A membrane protein offers a binder plenty of greasy surface, but one hydrophobic patch is much like another, and any polar group buried along the way needs a partner. The site on this target, an integral membrane protein from Aspergillaceae (possibly a single domain of it), posed both problems: its largely nonpolar helices are interrupted by polar side chains and adjoin a loop. Every structure and outcome described here was computed, and none was measured at the bench.

Target sequence: MTIEPHNLGLNLLRLAPLVLSTASLMCGVDQANALRPFSKSPLAKTGGSVLPHWFSGFFDTTIYAVGLSYPLAFATALLNVGKYVGDLDDTTRYLYWAGAAFSAGHFLYGPVAMKIIARMCDKENPGVQNTQTTHEWLDMNFTRIITVDGPAWIMYFAAVLSAASFP

Starting minibinder, 78 residues: NRKVFKIIKLIILIFMLIFRIHQLKHLKNLLKLVKKHNKDHDDDDDDDEEVEELKKKIKKIKIIIFQEKISIIIVAIS

Structure prediction before any mutation:
Amino acid sequence: MTIEPHNLGLNLLRLAPLVLSTASLMCGVDQANALRPFSKSPLAKTGGSVLPHWFSGFFDTTIYAVGLSYPLAFATALLNVGKYVGDLDDTTRYLYWAGAAFSAGHFLYGPVAMKIIARMCDKENPGVQNTQTTHEWLDMNFTRIITVDGPAWIMYFAAVLSAASFP
Amino acid sequence: NRKVFKIIKLIILIFMLIFRIHQLKHLKNLLKLVKKHNKDHDDDDDDDEEVEELKKKIKKIKIIIFQEKISIIIVAIS
Repeated sequence: MTIEPHNLGLNLLRLAPLVLSTASLMCGVDQANALRPFSKSPLAKTGGSVLPHWFSGFFDTTIYAVGLSYPLAFATALLNVGKYVGDLDDTTRYLYWAGAAFSAGHFLYGPVAMKIIARMCDKENPGVQNTQTTHEWLDMNFTRIITVDGPAWIMYFAAVLSAASFP
Repeated sequence: NRKVFKIIKLIILIFMLIFRIHQLKHLKNLLKLVKKHNKDHDDDDDDDEEVEELKKKIKKIKIIIFQEKISIIIVAIS
């Protein structure tokens, strides 16, 4: 067994889209789990009244995960097929490109997401309207996970496996 | 590629744990807000169902967090 030089930086770059997209996907799941009680009895009535204050605080702690992980997953995926492509085979390059395309698609949901968030954080909106707004977010978030965030994660997962299979 | 699958499993489990802890923090905050709201309306026992439902969810999440911590240890050792 010979000592092989390890390029820690390159190995981290190969993993970065997967790690960042995992954070993105889990953030989406976390939001769904946090908001679903507001769409159902018994909390639909009372929870709606407290939702603006509660969600504002909830989102303060997740804003950096949302705001950084999506662009950084896209940017690091592009680095894997551009400047740092190295000896990656065609399959691995394709998988990073596909992941980058799905990551970029996340931003198409941005305007809709921001409008719904603004309504949920509006402390002047009373509880009954907040149940409907919660359903809108859950529907948008689920569609976004299935069409973009999930597929991106799958592509990055496959890309890492493909890269690791070639010594 | 057993080593690569192990790394990926650990990544997933660590993020699951982080987000479960985040969920627990905000469920506790929600319980405080619901208790305050119910106190302002002076409903004797009608509001206890909401509070008990939240307490039940908090207890369940604590158990899940414990299970996820154990899963991380098992995967790390394997």

In the starting model, the binder's first helix lay along the target, with hydrophobic residues from F5 to F19 followed by the hydrogen-bonding H22 and H26. Its second helix reached the target loop around P42. Each trial mutated the best design so far, called the reference, and mutations were carried forward only when they improved on it.

## Trial 1: H22→S

Binder H22, midway along the first helix, hydrogen-bonded to target D30 and T61 and rested against F58. In the prediction, H22→S appeared detrimental to binding, and the starting design remained the reference. The variant could not be placed reliably on the target. Serine was probably too short to bridge the polar groups that the histidine ring had reached.

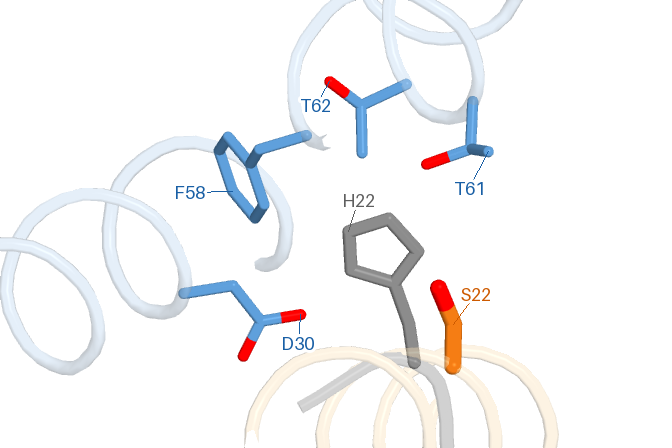
H22→S beside target D30, F58, T61 and T62, with the old side chain in gray, the new one in orange and target residues in blue. The close-ups each come from a single predicted structure, whose polar contacts are dashed; the text counts only contacts that most of the models share.

## Trial 2: K56→E + K57→Y

On the binder's second helix, K56 had no consistent contact and K57 only grazed target P37. K56→E + K57→Y seemed to enhance predicted affinity, and the variant became the reference. E56 stayed clear of the target, while Y57 brushed target N33 and P37. An aromatic ring can sit well against proline, but such light contacts explained little, and neither mutation was tested alone.

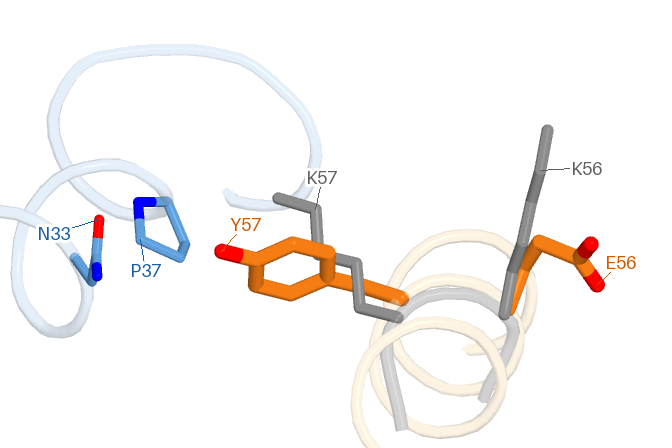
K56→E + K57→Y, with target N33 and P37.

## Trial 3: N29→R

Binder N29, on the first helix, lay just within reach of target W54. For the N29→R variant, computed affinity rose relative to the reference, and the mutation was kept. Arginine lay against target W54 and G57 and hydrogen-bonded to the W54 backbone. Its length probably let it cover the ring while delivering a donor to the main chain.

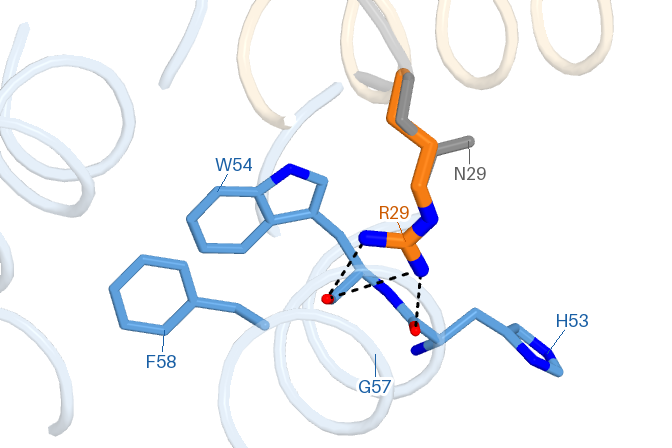
N29→R, with target H53, W54, G57 and F58.

## Trial 4: V4→L

Near the binder's N-terminus, V4 touched target L161. The complex bearing V4→L was predicted to be tighter than the reference complex, so leucine was carried forward. It reached target V160 as well as L161, and farther away binder E50 gained contact with target T46. The longer side chain likely covered the V160 and L161 patch more fully.

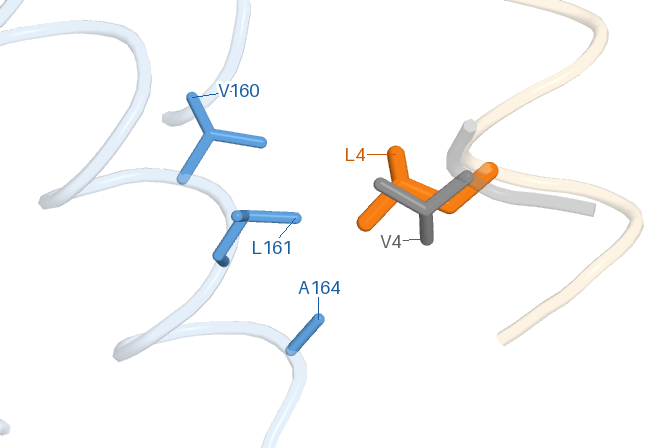
V4→L, with target V160, L161 and A164.

## Trial 5: D46→E

Binder D46, in the acidic stretch opening the second helix, had no regular partner on the target. D46→E appeared inconsequential for modelled binding and was not kept. Glutamate found no partner either. Binder E49 and E50 lost their packing against target P42 and T46, respectively, at no evident cost.

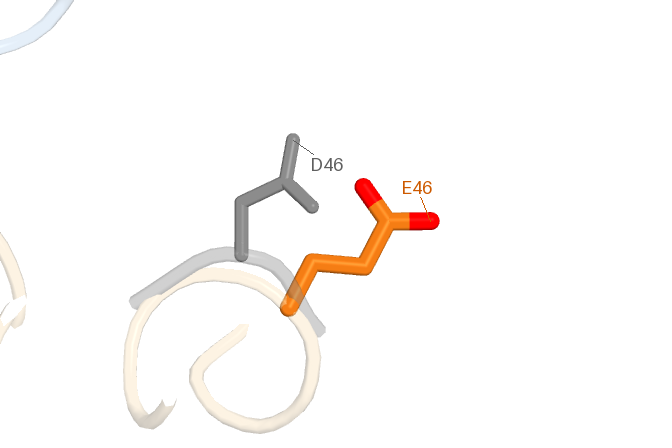
D46→E, with no target residue near enough to be drawn.

## Trial 6: K3→M + I7→T + F15→I + Q23→T

Binder K3 and I7 made no lasting contact, F15 covered target V19, T22, A23 and M26, and binder Q23 touched target N33. Together, the mutations seemed to leave predicted affinity intact, and the reference stood.

Binder M3 and T7 remained out of contact, and I15 no longer reached target V19. T23 hydrogen-bonded to target D30 and touched N33 and A34, while packing shifted near the binder's N-terminus. Gains and losses may have cancelled, or each may have been small.

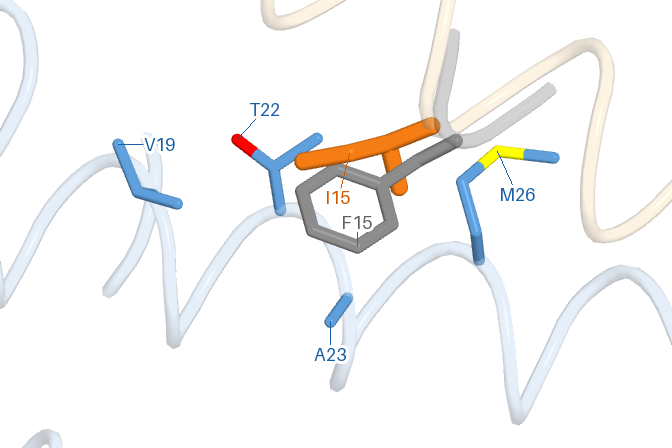
F15→I, with target V19, T22, A23 and M26.

## Trial 7: I61→V

Binder I61, on the second helix, did not engage the target. For the I61→V variant, expected affinity stayed level, and the reference was retained. Valine also lay outside the interface, which probably made the missing carbon unimportant, although binder E50 lost its packing against target T46.

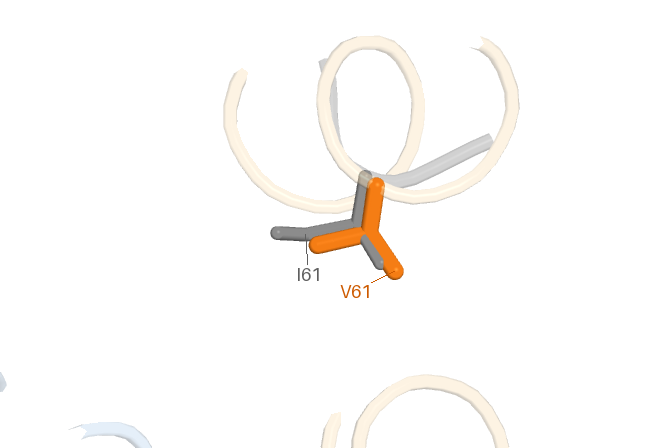
I61→V, with no target residue close enough to show.

## Trial 8: L4→M + F15→L + L33→Q + V34→T

Binder L4 touched target V160 and L161, and F15 covered the target patch from V19 to M26. Farther along the helix, L33 met target V50 and W54, and V34 skimmed target L43 and V50. The mutant complex was predicted to be far looser than that of the reference, and the set was discarded.

No dependable binding arrangement emerged. Putting polar glutamine and threonine against nonpolar surface was a plausible cause, but the other mutations could have contributed.

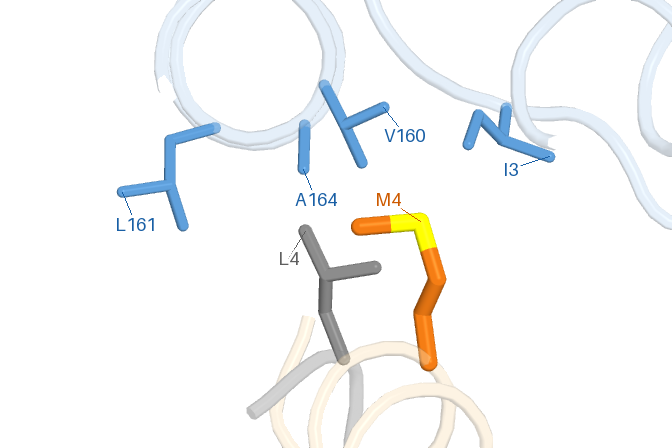
L4→M, with target I3, V160, L161 and A164.

## Trial 9: F5→Y + H22→F + E49→A + Y57→H

Binder F5 lay against target F157 and L161, H22 bridged target D30 and T61, and E49 and Y57 touched target P42 and P37, respectively. The combination appeared severely detrimental to predicted binding and was dropped.

The binder's placement was too uncertain to assign contacts. Phenylalanine cannot form histidine's side-chain hydrogen bonds, so this result and that of H22→S both fitted a need for polarity and reach at position 22, though here the effect was not isolated.

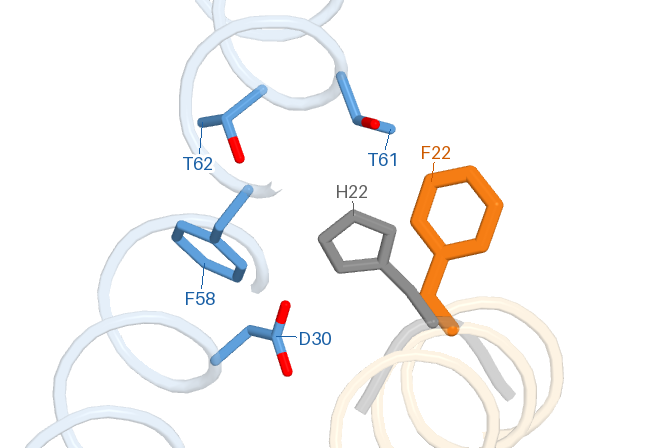
H22→F, with target D30, F58, T61 and T62.

## Trial 10: R20→Y + Q23→T + L33→I + E53→K

Binder R20 and Q23 both met target N33, the arginine only faintly. L33 touched target V50 and W54, and E53 touched target P42. These mutations seemed to enhance computed affinity, and all four entered the reference.

Y20 hydrogen-bonded to target N33, and T23 to target D30 while touching N33 and A34. I33 added contact with target H53, and K53 stayed against target P42. Nearby, binder F19 reached target A65 and binder H22 settled against target D30 and T61, although some loop packing was lost. Better pairing of the target's polar groups was a likely reason, but no single mutation could be credited, and Q23→T had also been part of the neutral set in trial 6.

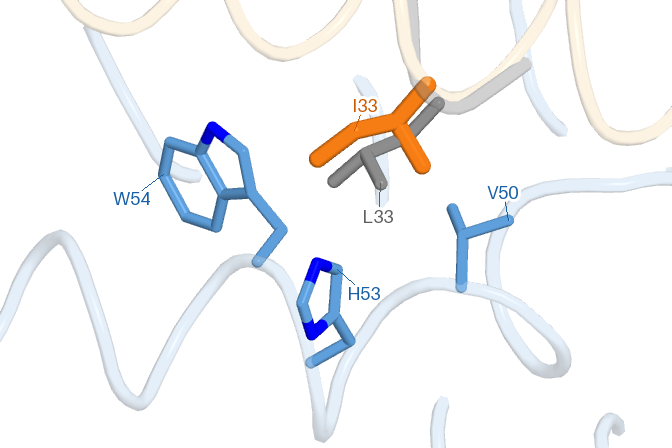
L33→I, with target V50, H53 and W54.

## Trial 11: D46→E

In the new reference, binder D46 touched target K45. For the D46→E variant, predicted affinity held level, so aspartate stayed. The longer glutamate formed a salt bridge with that lysine, while binder H22 lost its packing against target T61. Exposed salt bridges often yield little, because both charges give up water and freedom of movement, and that may have applied here.

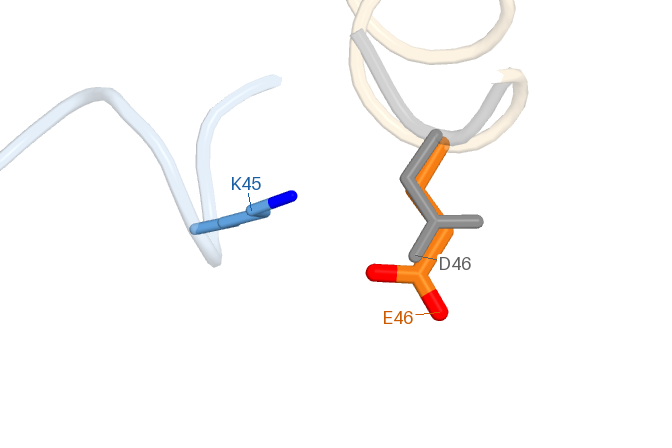
D46→E, with target K45.

## Trial 12: F15→W + E50→A

Binder F15 sat on target V19, T22, A23 and M26. Binder E50 lay along the target loop, hydrogen-bonding to the backbone of A44, K45 and T46 and to the T46 side chain. The modelled complex bearing F15→W + E50→A was about as tight as the reference complex, and neither mutation was kept.

Tryptophan touched target T22 and A23 and hydrogen-bonded to the V19 backbone, while alanine retained only target P42. The loop hydrogen bonds were perhaps worth less than they looked, unless tryptophan compensated for their loss.

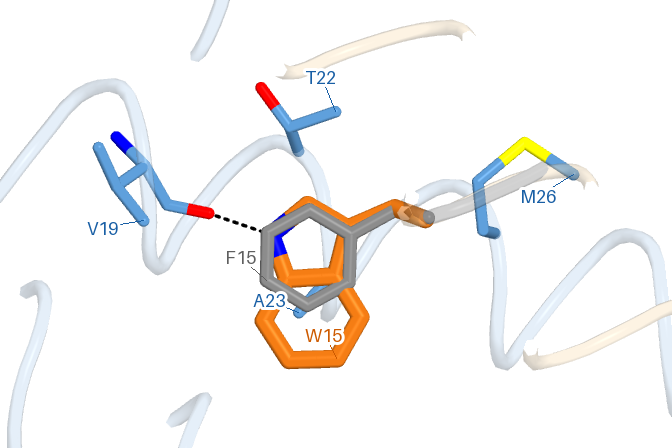
F15→W, with target V19, T22, A23 and M26.

## Trial 13: F15→I

Binder F15, on the same target patch, was now mutated alone. F15→I appeared inconsequential for predicted binding, and phenylalanine remained. Isoleucine held target T22 and A23 but released V19 and M26. Binder I8 and I12 found new contacts as L4, F5 and I8 lost others, suggesting that this hydrophobic stretch could repack around a different shape.

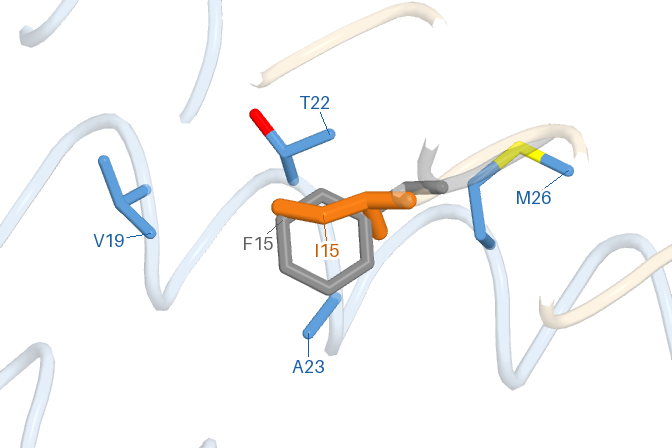
F15→I, with target V19, T22, A23 and M26.

## Trial 14: F19→L

The ring of binder F19 nestled among target A23, M26, C27, D30 and A65. F19→L seemed to diminish predicted affinity sharply and was rejected. Leucine no longer reached target A23 or A65. Binder H22 also lost its packing against target D30 and T61, and binder I11 lost target V19. The large, flat ring probably both filled this hollow and helped seat the neighboring histidine.

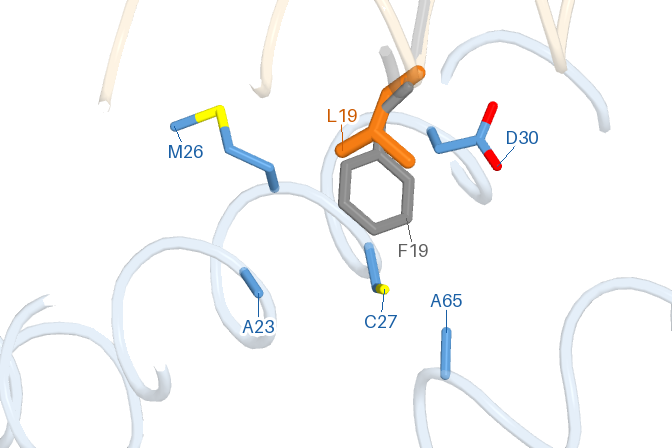
F19→L, with target A23, M26, C27, D30 and A65.

## Trial 15: F5→G + I12→L + Y20→A + L27→E

Binder F5 touched target F157 and L161, I12 touched target W153, Y20 hydrogen-bonded to target N33, and L27 grazed target A34 and P37. For this variant, computed affinity fell, leaving the reference in place.

G5 and A20 had no stable contacts, L12 moved to target T22 and M26, and E27 pressed against target A34 and P37. Binder H22 again lost packing. Removing two aromatic side chains, weakening the helix with glycine or placing a charge on nonpolar surface could each have contributed.

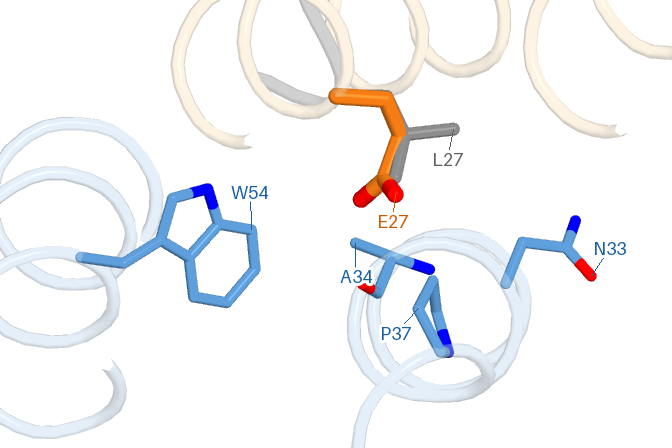
L27→E, with target N33, A34, P37 and W54.

## Trial 16: M16→L + H26→S + R29→E + E50→A

Binder M16 touched target M26. Binder H26 lay against target W54 and F58 and hydrogen-bonded to T61, while R29 held target W54 and E50 held the target loop. The mutant complex was expected to be much looser than the reference complex and was set aside.

L16 preserved its contact. S26 kept target F58 and a backbone hydrogen bond to W54, but lost the W54 packing and the T61 bond. E29 scarcely reached target W54, and A50 touched only target L43. Since E50→A had been tolerated in trial 12, albeit with another mutation, the changes around target W54 were the likelier cause.

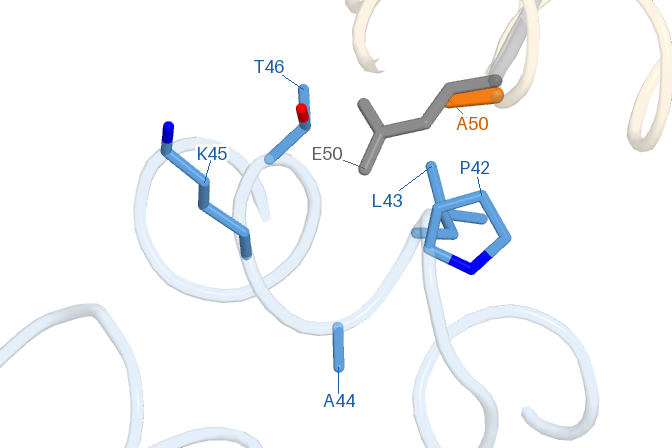
E50→A, with target P42, L43, A44, K45 and T46.

## Trial 17: F19→Y

This mutation added a hydroxyl to binder F19, in the hollow lined by target A23, M26, C27, D30 and A65. F19→Y appeared detrimental to modelled binding and was not adopted. Tyrosine hydrogen-bonded to the target A23 backbone but lost A65, and binder H22 lost its packing against target D30 and T61. The hydroxyl probably shifted the ring, although an aromatic replacement cost less than leucine had.

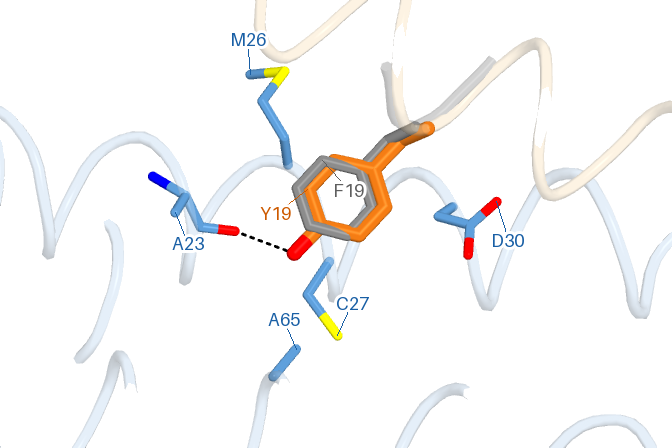
F19→Y, with target A23, M26, C27, D30 and A65.

## Trial 18: I12→V

Binder I12 leaned on target W153. I12→V seemed to leave predicted affinity intact, and the reference was unchanged. Valine made only glancing contact with target T22 and W153, suggesting that close packing here contributed little.

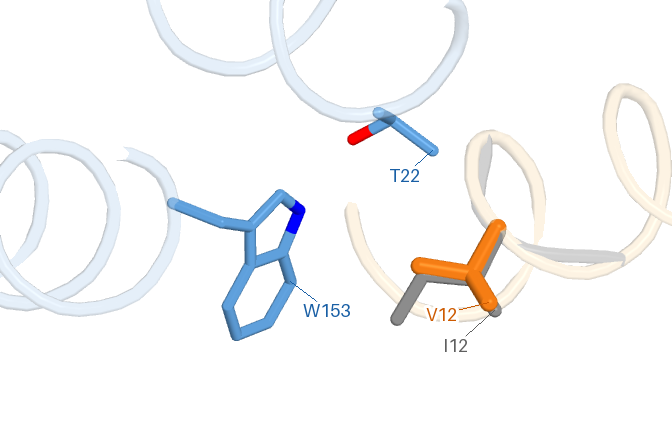
I12→V, with target T22 and W153.

## What the predictions favored

The best design was the one from trial 10, carrying V4→L + R20→Y + Q23→T + N29→R + L33→I + E53→K + K56→E + K57→Y. It was predicted to bind far better than the starting design, with a confidently modelled interface.

Final sequence: NRKLFKIIKLIILIFMLIFYIHTLKHLKRLLKIVKKHNKDHDDDDDDDEEVEKLKEYIKKIKIIIFQEKISIIIVAIS

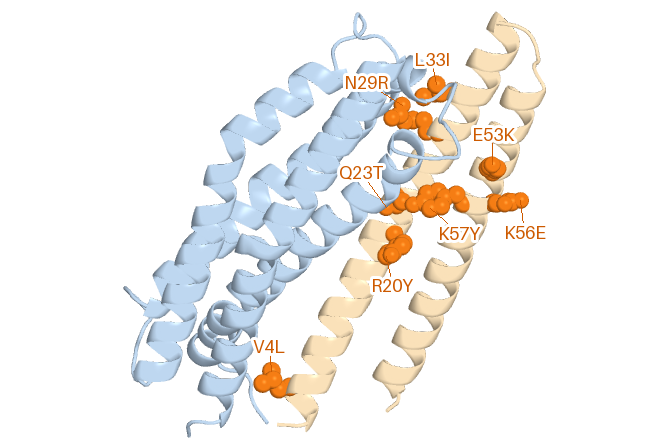
The whole final complex, with the target in pale blue, the binder in pale orange and side chains that differ from the start as orange spheres.

The predictions favored a binder anchored by the middle of its first helix. That meant phenylalanine at position 19 for the hollow beside target M26 and C27, and histidine at 22 to bridge target D30 and T61. Arginine at 29 suited target W54, and leucine at 4 suited the hydrophobic patch at target V160. With support only from combined mutations, the predictions also favored binder H26 against target W54 and F58, Y20 and T23 as hydrogen-bond partners for target N33 and D30, nonpolar side chains at 33 and 34, and Y57 beside target P37.

The clearest changes to avoid were shrinking or hydroxylating binder F19 and shortening H22. Removing the binder's aromatic contacts at 5 and 20, or setting polar groups against nonpolar patches, also looked risky. Binder positions 12 and 15 tolerated some other hydrophobic shapes, and conservative changes at 46 and 61 made little difference. An extra hydrogen bond or salt bridge did not by itself improve predicted binding, so the fit around binder F19 and H22 was the first thing to preserve.